Tuning a minibinder against a phage tail assembly protein

The starting design was a 68-residue minibinder that lay against its target with one strand and one helix. The target was a phage tail assembly protein from Candidatus Hamiltonella defensa, possibly just one domain of it.

Target: MKSIALSKPIKVHNETISVLDIQEPTFDQVEKFGIPFSYSERGDMRLDTRSALAYLPELAGIPRSSAQQLALHDVFVASMTLVGFF

Starting binder: SKLIVDFDVEEASDEDVAALIDAAKEVIKERGFSAIELTLIKPRTIYYVSPGDSGDPDDFDLEIIDLN

Predicted structure:
């Protein structure tokens, strides 16, 4: 688990949270969503943003509607946190 | 090696972009990428963030390529 301090709080049900706790992906989640990045032959990494965004609600334990409130840079930081589990 | 990220956003304010670039700088320091290429769809703009030439780990170059 890794915790991320949110620059902009988000609403989860009737609560406002400022910290996102991101759990490590399970085997079943990796089977479902895949590896959220790829490498070119030259070794450049491409973030798979669709895959990363699919992981986040499940790993953070929040609804998709709450994840949609995340600031752009919080999405980027959360996605790179996810990459770090692999 | 470089990190490539495409963001499909309806609209990004100057503040959103500045915060995103700052986050990219921190990822470069933490993970050691030679550059991060951030592409925003609207307006279609590429932000290319890389370490500067001075040897200072907090020195970064930013190239902005407007494709509109």
């Amino acid at each position: 688990m890794k915790s991320i301090a949110l620059s902009k709080p988000i609403k989860v049900h009737n609560e406002t949270i400022s910290v996102l706790d991101i759990q490590e992906p399970t085997f079943d989640q990796v089977e479902k969503f895949g590896i959220p990045f790829s490498y070119s032959e030259r070794g450049d990494m491409r973030l798979d943003t669709r895959s990363a965004l699919a992981y986040l609600p499940e790993l953070a334990g929040i609804p998709r509607s709450s994840a949609q409130q995340l600031a752009l840079h919080d999405v980027f930081v959360a996605s790179m946190t996810l990459v770090g589990f692999f | 090696s470089k990190l490539i990220v495409d963001f499909d956003v309806e609209e990004a304010s100057d503040e959103d972009v500045a915060a995103l670039i700052d986050a990219a700088k921190e990822v470069i320091k933490e993970r050691g990428f030679s550059a991060i290429e951030l592409t925003l769809i609207k307006p279609r703009t590429i932000y290319y963030v890389s370490p500067g030439d001075s040897g200072d780990p907090d020195d970064f170059d930013l190239e902005i390529i407007d494709l509109n």

The binder's first strand paired with a target strand, K2 and I4 making backbone hydrogen bonds to the target's M45 and L47. Binder residues L3, F7, L20, V27 and F33 rested on a largely hydrophobic surface formed by the target's M45, L72, F76 and M80. All structures and outcomes here were computed, with each effect judged by comparing modelled interfaces, and none was measured. Each design was made from the best one so far, the baseline, and compared with it.

The first design combined I4->E and R31->Y. I4 had leaned on the target's R46, while R31 lay on the target's M80 and hydrogen-bonded to its backbone. The result was about as good a predicted binder, and the baseline stayed. Both new residues kept the old contacts, though E4 brought a negative charge near the target's D44. Strand pairing uses backbone atoms, which may explain why it survived such a different side chain.

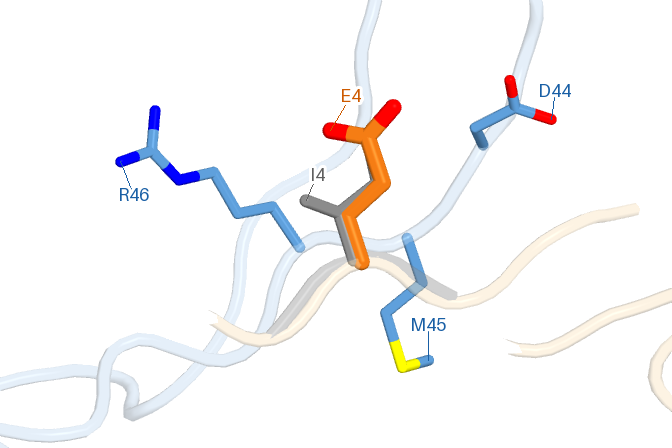
I4->E beside the target's D44, M45 and R46, with the old side chain gray, the new one orange and target residues blue. In every panel, a dashed line is a polar contact in that particular model; the text follows the consensus of the predictions, so the two can differ.

Next came R31->F, again at the position on the target's M80, with D53->P in a loop lacking steady target contact. This was a better predicted binder and became the baseline. F31 gave up the hydrogen bond but lay across the target's M80 and G84. Glycine leaves room for a flat ring, a plausible source of the gain, although P53, still away from the target, may have contributed.

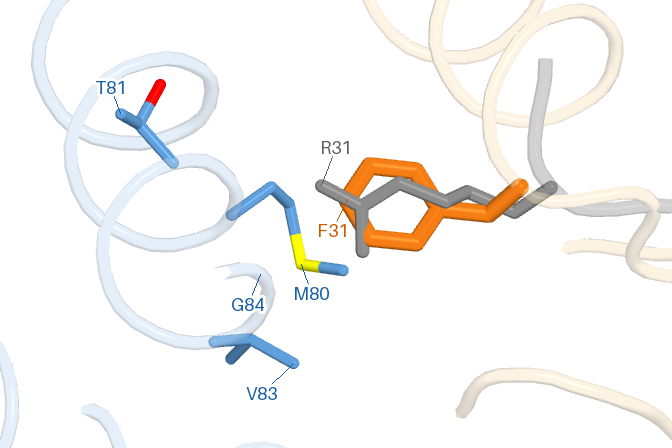
R31->F with the target's M80, T81, V83 and G84.

I4->V, V27->A, F31->L and F33->W altered the paired strand and a cluster of side chains touching the target's M80. They made a far poorer predicted binder. V4 paired as before, but A27 and W33 lost M80, and L31 only grazed it. Uncovering that methionine probably cost the most.

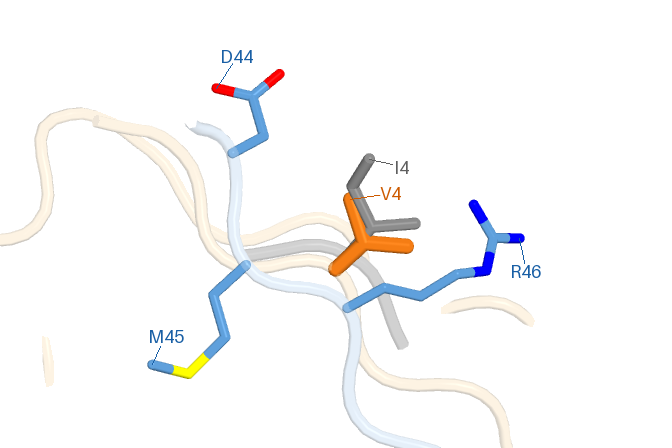
I4->V with the target's D44, M45 and R46.

Another design paired L3->R with A24->Y. L3 had nestled among the target's M45, F76 and M80, whereas A24 just brushed F76. The predicted binder was far poorer, with no reliable placement on the target. A charge in that oily pocket is a likely culprit, though tyrosine's bulk could also have interfered.

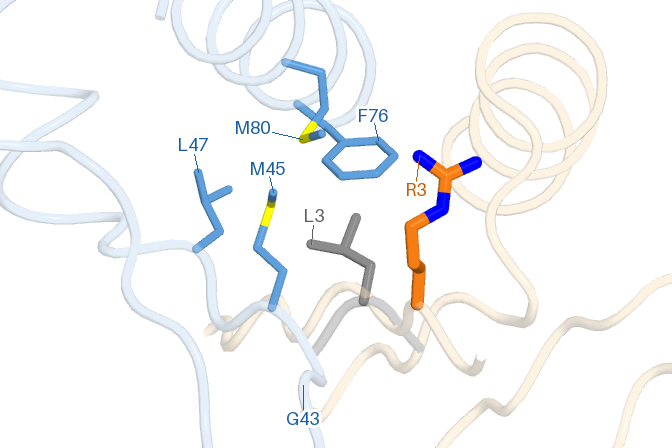
L3->R laid onto the baseline's pose, with the target's G43, M45, L47, F76 and M80.

L3->Y, V5->L, A19->H and A23->M enlarged the pocket leucine and residues touching the target's L47, H73 and F76, respectively. This too was a far poorer predicted binder, and its position was uncertain. So much added volume may have crowded the interface.

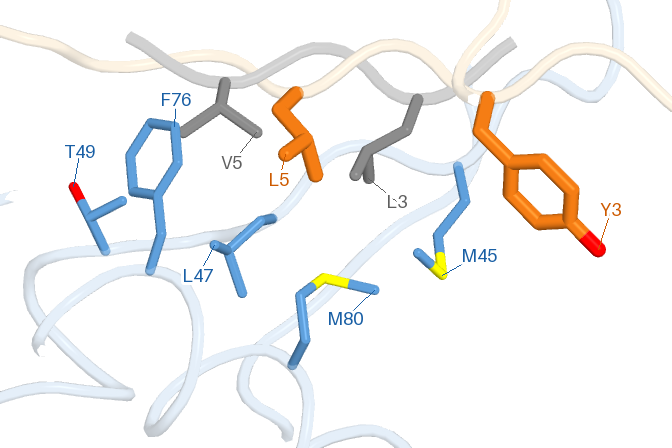
V5->L and L3->Y with the target's M45, L47, T49, F76 and M80.

I4->D and V5->G fell in the paired strand, by the target's R46 and L47. They came with F7->W and L20->M, where both old residues touched the target's L72 and F76. A far poorer predicted binder resulted, without a trustworthy binding arrangement. Aspartate and glycine both form strands poorly, so the pairing may have weakened, but the other changes cannot be excluded.

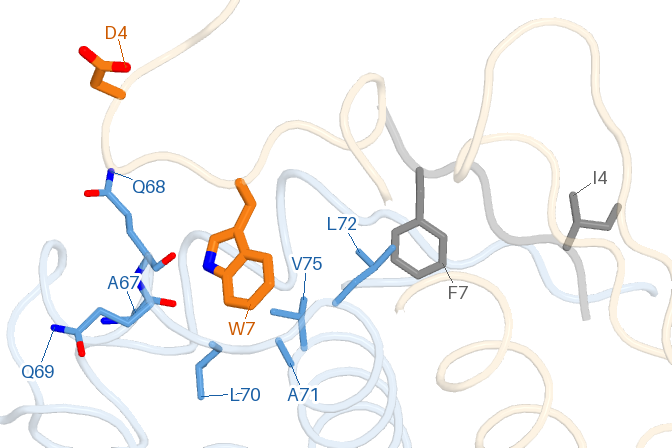
F7->W and I4->D laid onto the baseline's pose, with the target's A67 through L72 and V75.

A24->F put a ring where alanine had skimmed the target's F76, and F33->L replaced one resting on the target's M45 and M80. Together they gave a far poorer predicted binder. F24 did reach F76, but L33 had no lasting target contact. The new contact apparently could not make up for leaving the methionines less covered.

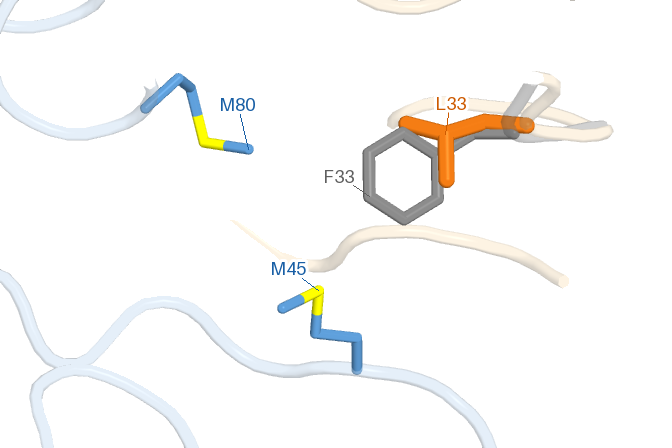
F33->L with the target's M45 and M80.

L3->I changed the pocket residue's branching, while L38->V shortened a side chain at the fringe of the target's F76. Modest as that sounds, the design was a far poorer predicted binder. I3 held the target's M45 and M80 but lost F76, V38 lost touch, and the binder's unchanged F33 came off both methionines. Branching nearer the backbone may have disturbed the surrounding packing.

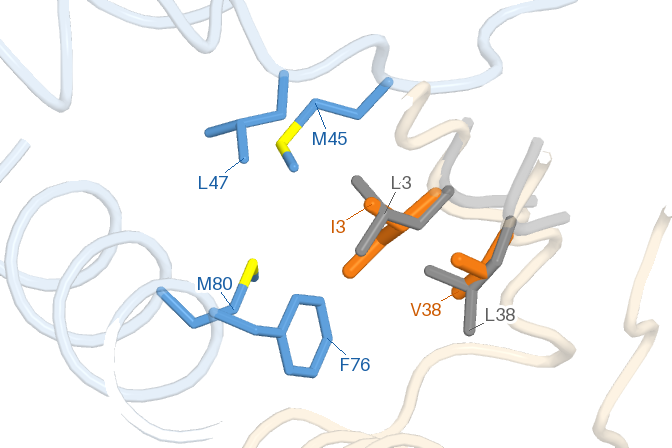
L3->I and L38->V with the target's M45, L47, F76 and M80.

K2->R was tried with L20->Q. The binder's K2 had lain along the target's D44, and L20 had spanned the target's L72, H73 and F76. The pair produced a far poorer predicted binder. R2 formed a salt bridge with D44 but approached the target's similarly charged R42. Q20 set a polar amide against L72 and F76, and the binder's F7 and V9 lost L72. Both repulsion and poorer hydrophobic packing could have contributed.

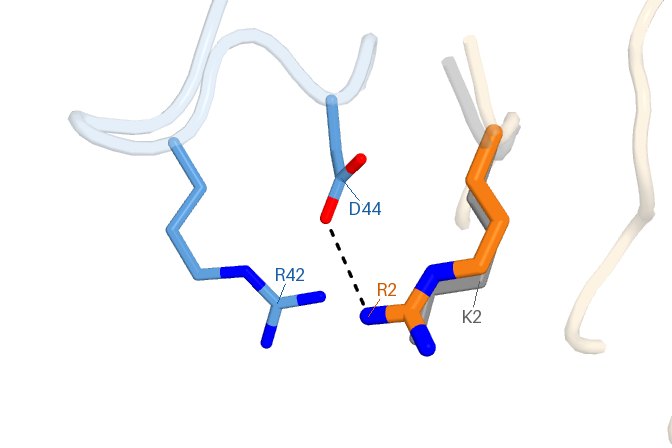
K2->R with the target's R42 and D44.

L3->M, L20->V, F31->L and L38->R changed residues spread across the target's hydrophobic face, from L72 through F76 to M80. The design was a far poorer predicted binder and could not be placed with confidence. Reshaping several contacts while adding a charge near F76 was perhaps too disruptive.

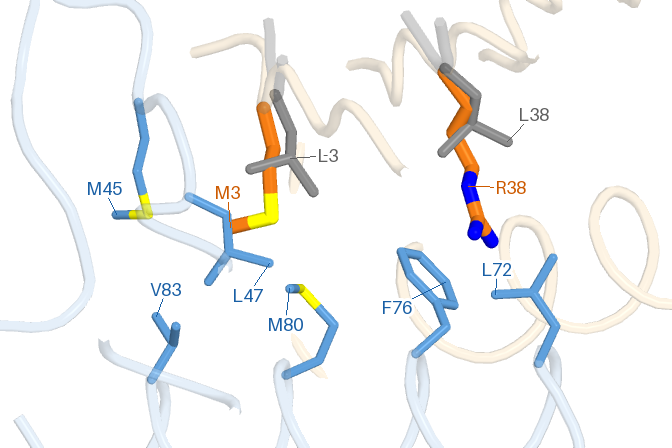
L3->M and L38->R with the target's M45, L47, L72, F76, M80 and V83.

K2->I removed the binder's charge beside the target's D44, and V27->E added one where valine touched the target's F76 and M80. This was a poorer predicted binder. Both positions kept their contacts, although the binder's L3 lost F76. A carboxylate pressed against nonpolar side chains was probably unfavorable, and the lysine's charge may also have been missed.

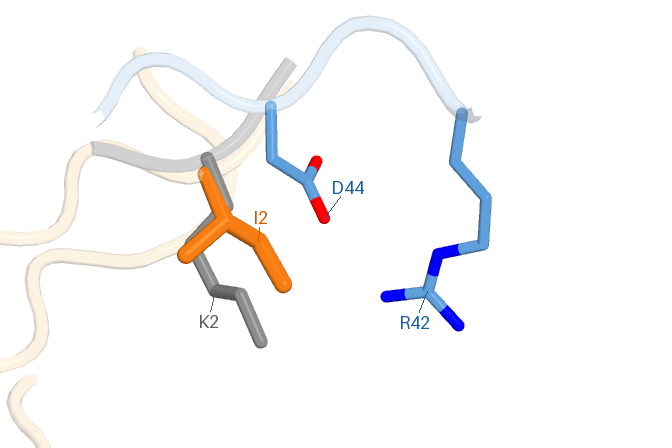
K2->I with the target's R42 and D44.

S1->R and D6->P replaced polar contacts. S1 had hydrogen-bonded to the backbone of the target's G43, while D6 had a salt bridge to the target's R46 and a backbone hydrogen bond to its T49. The changes yielded a poorer predicted binder. R1 made only glancing contact, and P6 kept the T49 bond but merely rested on R46. Losing the G43 bond and the charge pairing would plausibly explain the decline.

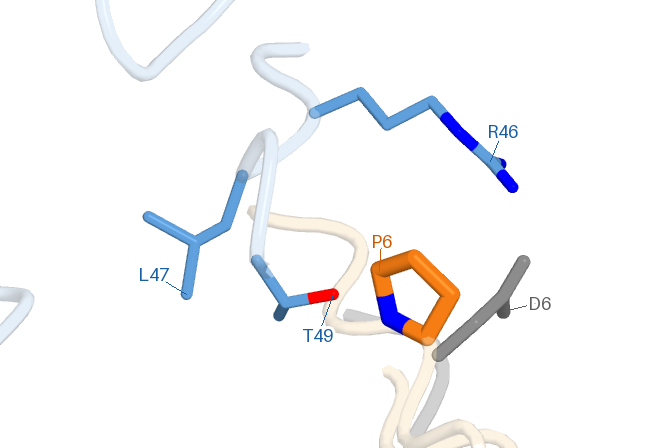
D6->P with the target's R46, L47 and T49.

L20->I and F31->I put isoleucine into the binder's helix, at the position over the target's L72, H73 and F76 and the one over its M80 and G84. Out came a far poorer predicted binder. I20 lost H73, and I31 hardly reached M80. As with leucine earlier, an aliphatic side chain at 31 seemed unable to cover what the ring had.

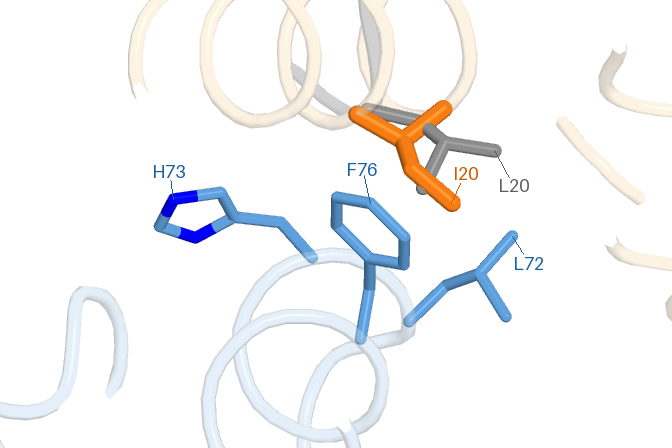
L20->I with the target's L72, H73 and F76.

D6->A and F7->E replaced the acid paired with the target's R46 and the ring on its L72 and F76. The predicted binder was far poorer. A6 had no salt bridge, and E7 turned to hydrogen-bond with the target's T49. That bond was probably little compensation for the lost charge pair and hydrophobic cover.

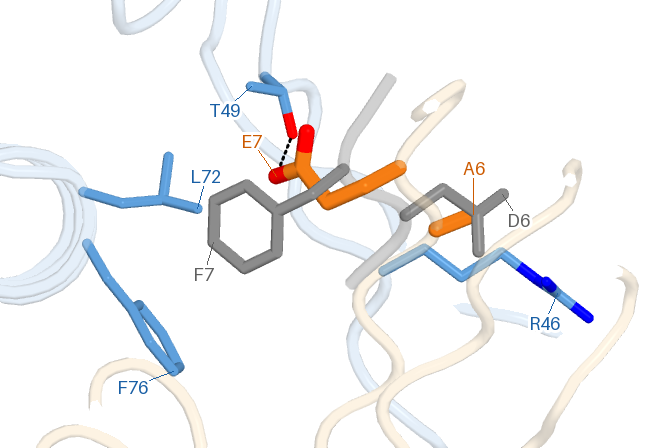
F7->E and D6->A with the target's R46, T49, L72 and F76.

L3->V, F7->Y, A19->I and F33->P were then combined. The old residues had covered the target's M45, L72, F76 and M80, with A19 on its H73. They gave a poorer predicted binder. V3 and Y7 both lost F76 and P33 left the target, while I19 touched L72 as well as H73. That added contact may have softened the losses.

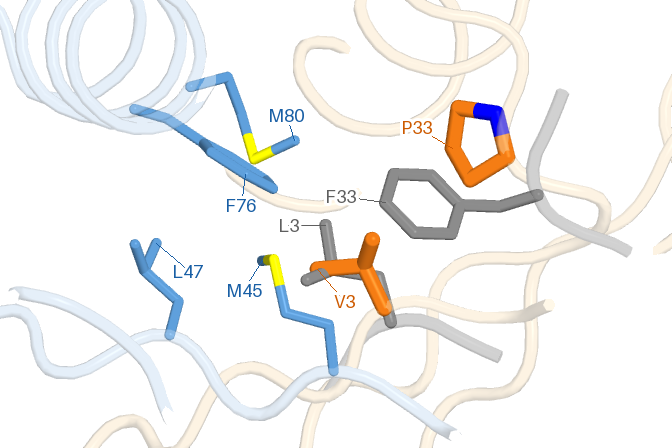
L3->V and F33->P with the target's M45, L47, F76 and M80.

V5->A trimmed a side chain on the target's L47, alongside I41->P in a loop with no regular target contact. The design was a better predicted binder and took over as the baseline. A5 still touched L47. The binder's I36 gained the target's F76, while A23 lost it and V9 lost the target's L72. These shifts offer no clear explanation, though alanine might have eased the fit or proline stiffened the loop.

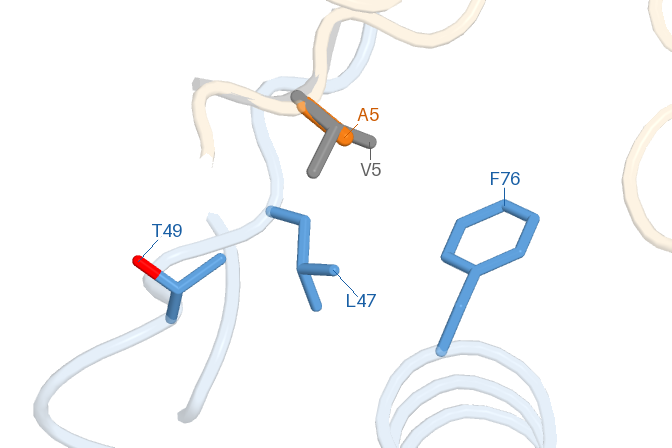
V5->A with the target's L47, T49 and F76.

L3->W and A12->F placed large rings in the target's M45, F76 and M80 pocket and at a loop position grazing its L72. This was a far poorer predicted binder. W3 spread as far as the target's F37 and V83 but lost F76. F12 reached L72, while the binder's F7 lost it and D6 lost its bond to the target's T49. The rings seem to have made their contacts by displacing useful ones.

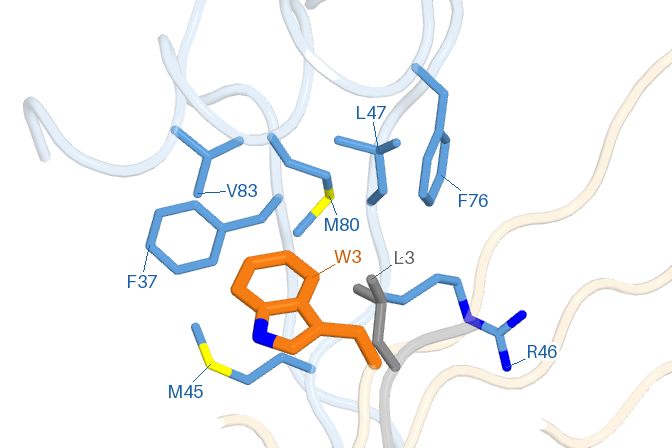
L3->W with the target's F37, M45, R46, L47, F76, M80 and V83.

D6->E and A19->L lengthened the residues facing the target's R46 and H73, and were joined by T39->I and P43->M, both away from steady target contact. A better predicted binder emerged and became the baseline. E6 kept the salt bridge and backbone bond, and L19 stayed on H73. The binder's A5 gained the target's F76, and A23 took up H73 as L20 left it. Longer side chains may have fitted more comfortably, but no change was tested alone.

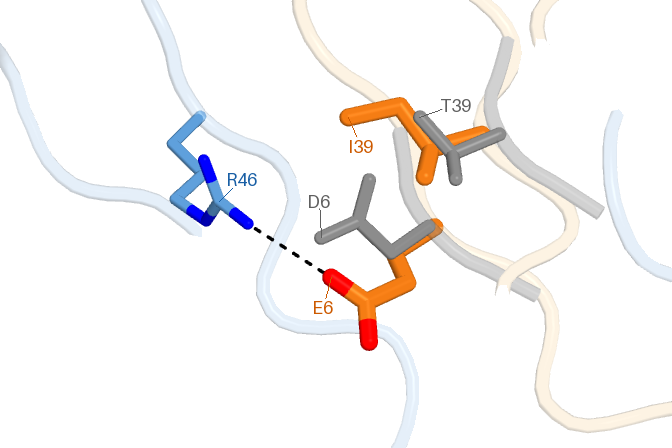
D6->E and T39->I with the target's R46.

That design was the best overall, a far better predicted binder than the start, with a confidently modelled interface. It carried R31->F, D53->P, V5->A, I41->P, D6->E, A19->L, T39->I and P43->M.

Final binder: SKLIAEFDVEEASDEDVALLIDAAKEVIKEFGFSAIELILPKMRTIYYVSPGPSGDPDDFDLEIIDLN

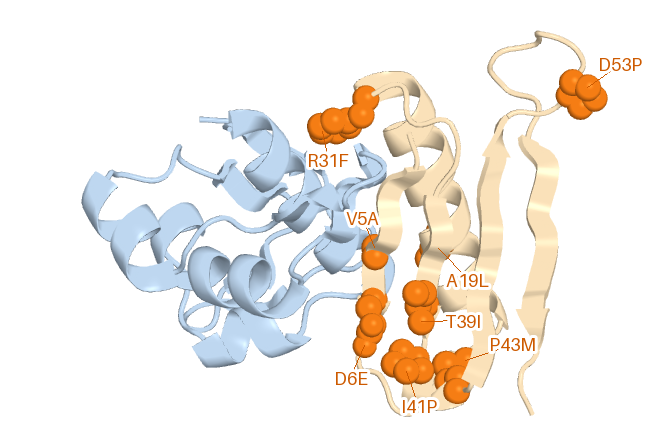
The final complex, with the target pale blue, the binder pale orange and side chains that differ from the start as orange spheres.

For this target, the predictions favor a binder strand paired with the target's M45 and L47, backed by well-fitted hydrophobic side chains. They favor leucine at binder position 3, between the target's M45, F76 and M80, with F7 and L20 over the target's L72 and F76. Around the target's M80, they favor V27 and phenylalanines at 31 and 33. Alanine sufficed at binder position 5, and leucine was accommodated at 19.

Charges are favored at the rim, especially an acid at binder position 6 facing the target's R46. The final model also paired the binder's D8 with the target's R50, and the binder's E30 with the target's K2.

Because changes always came in groups, these preferences are inferences. Still, the predictions argue against polar or charged side chains on the hydrophobic face, against uncovering the target's M80, and against replacing the binder's L3, since every design that did so was a poorer predicted binder, even when its new side chain touched more of the target.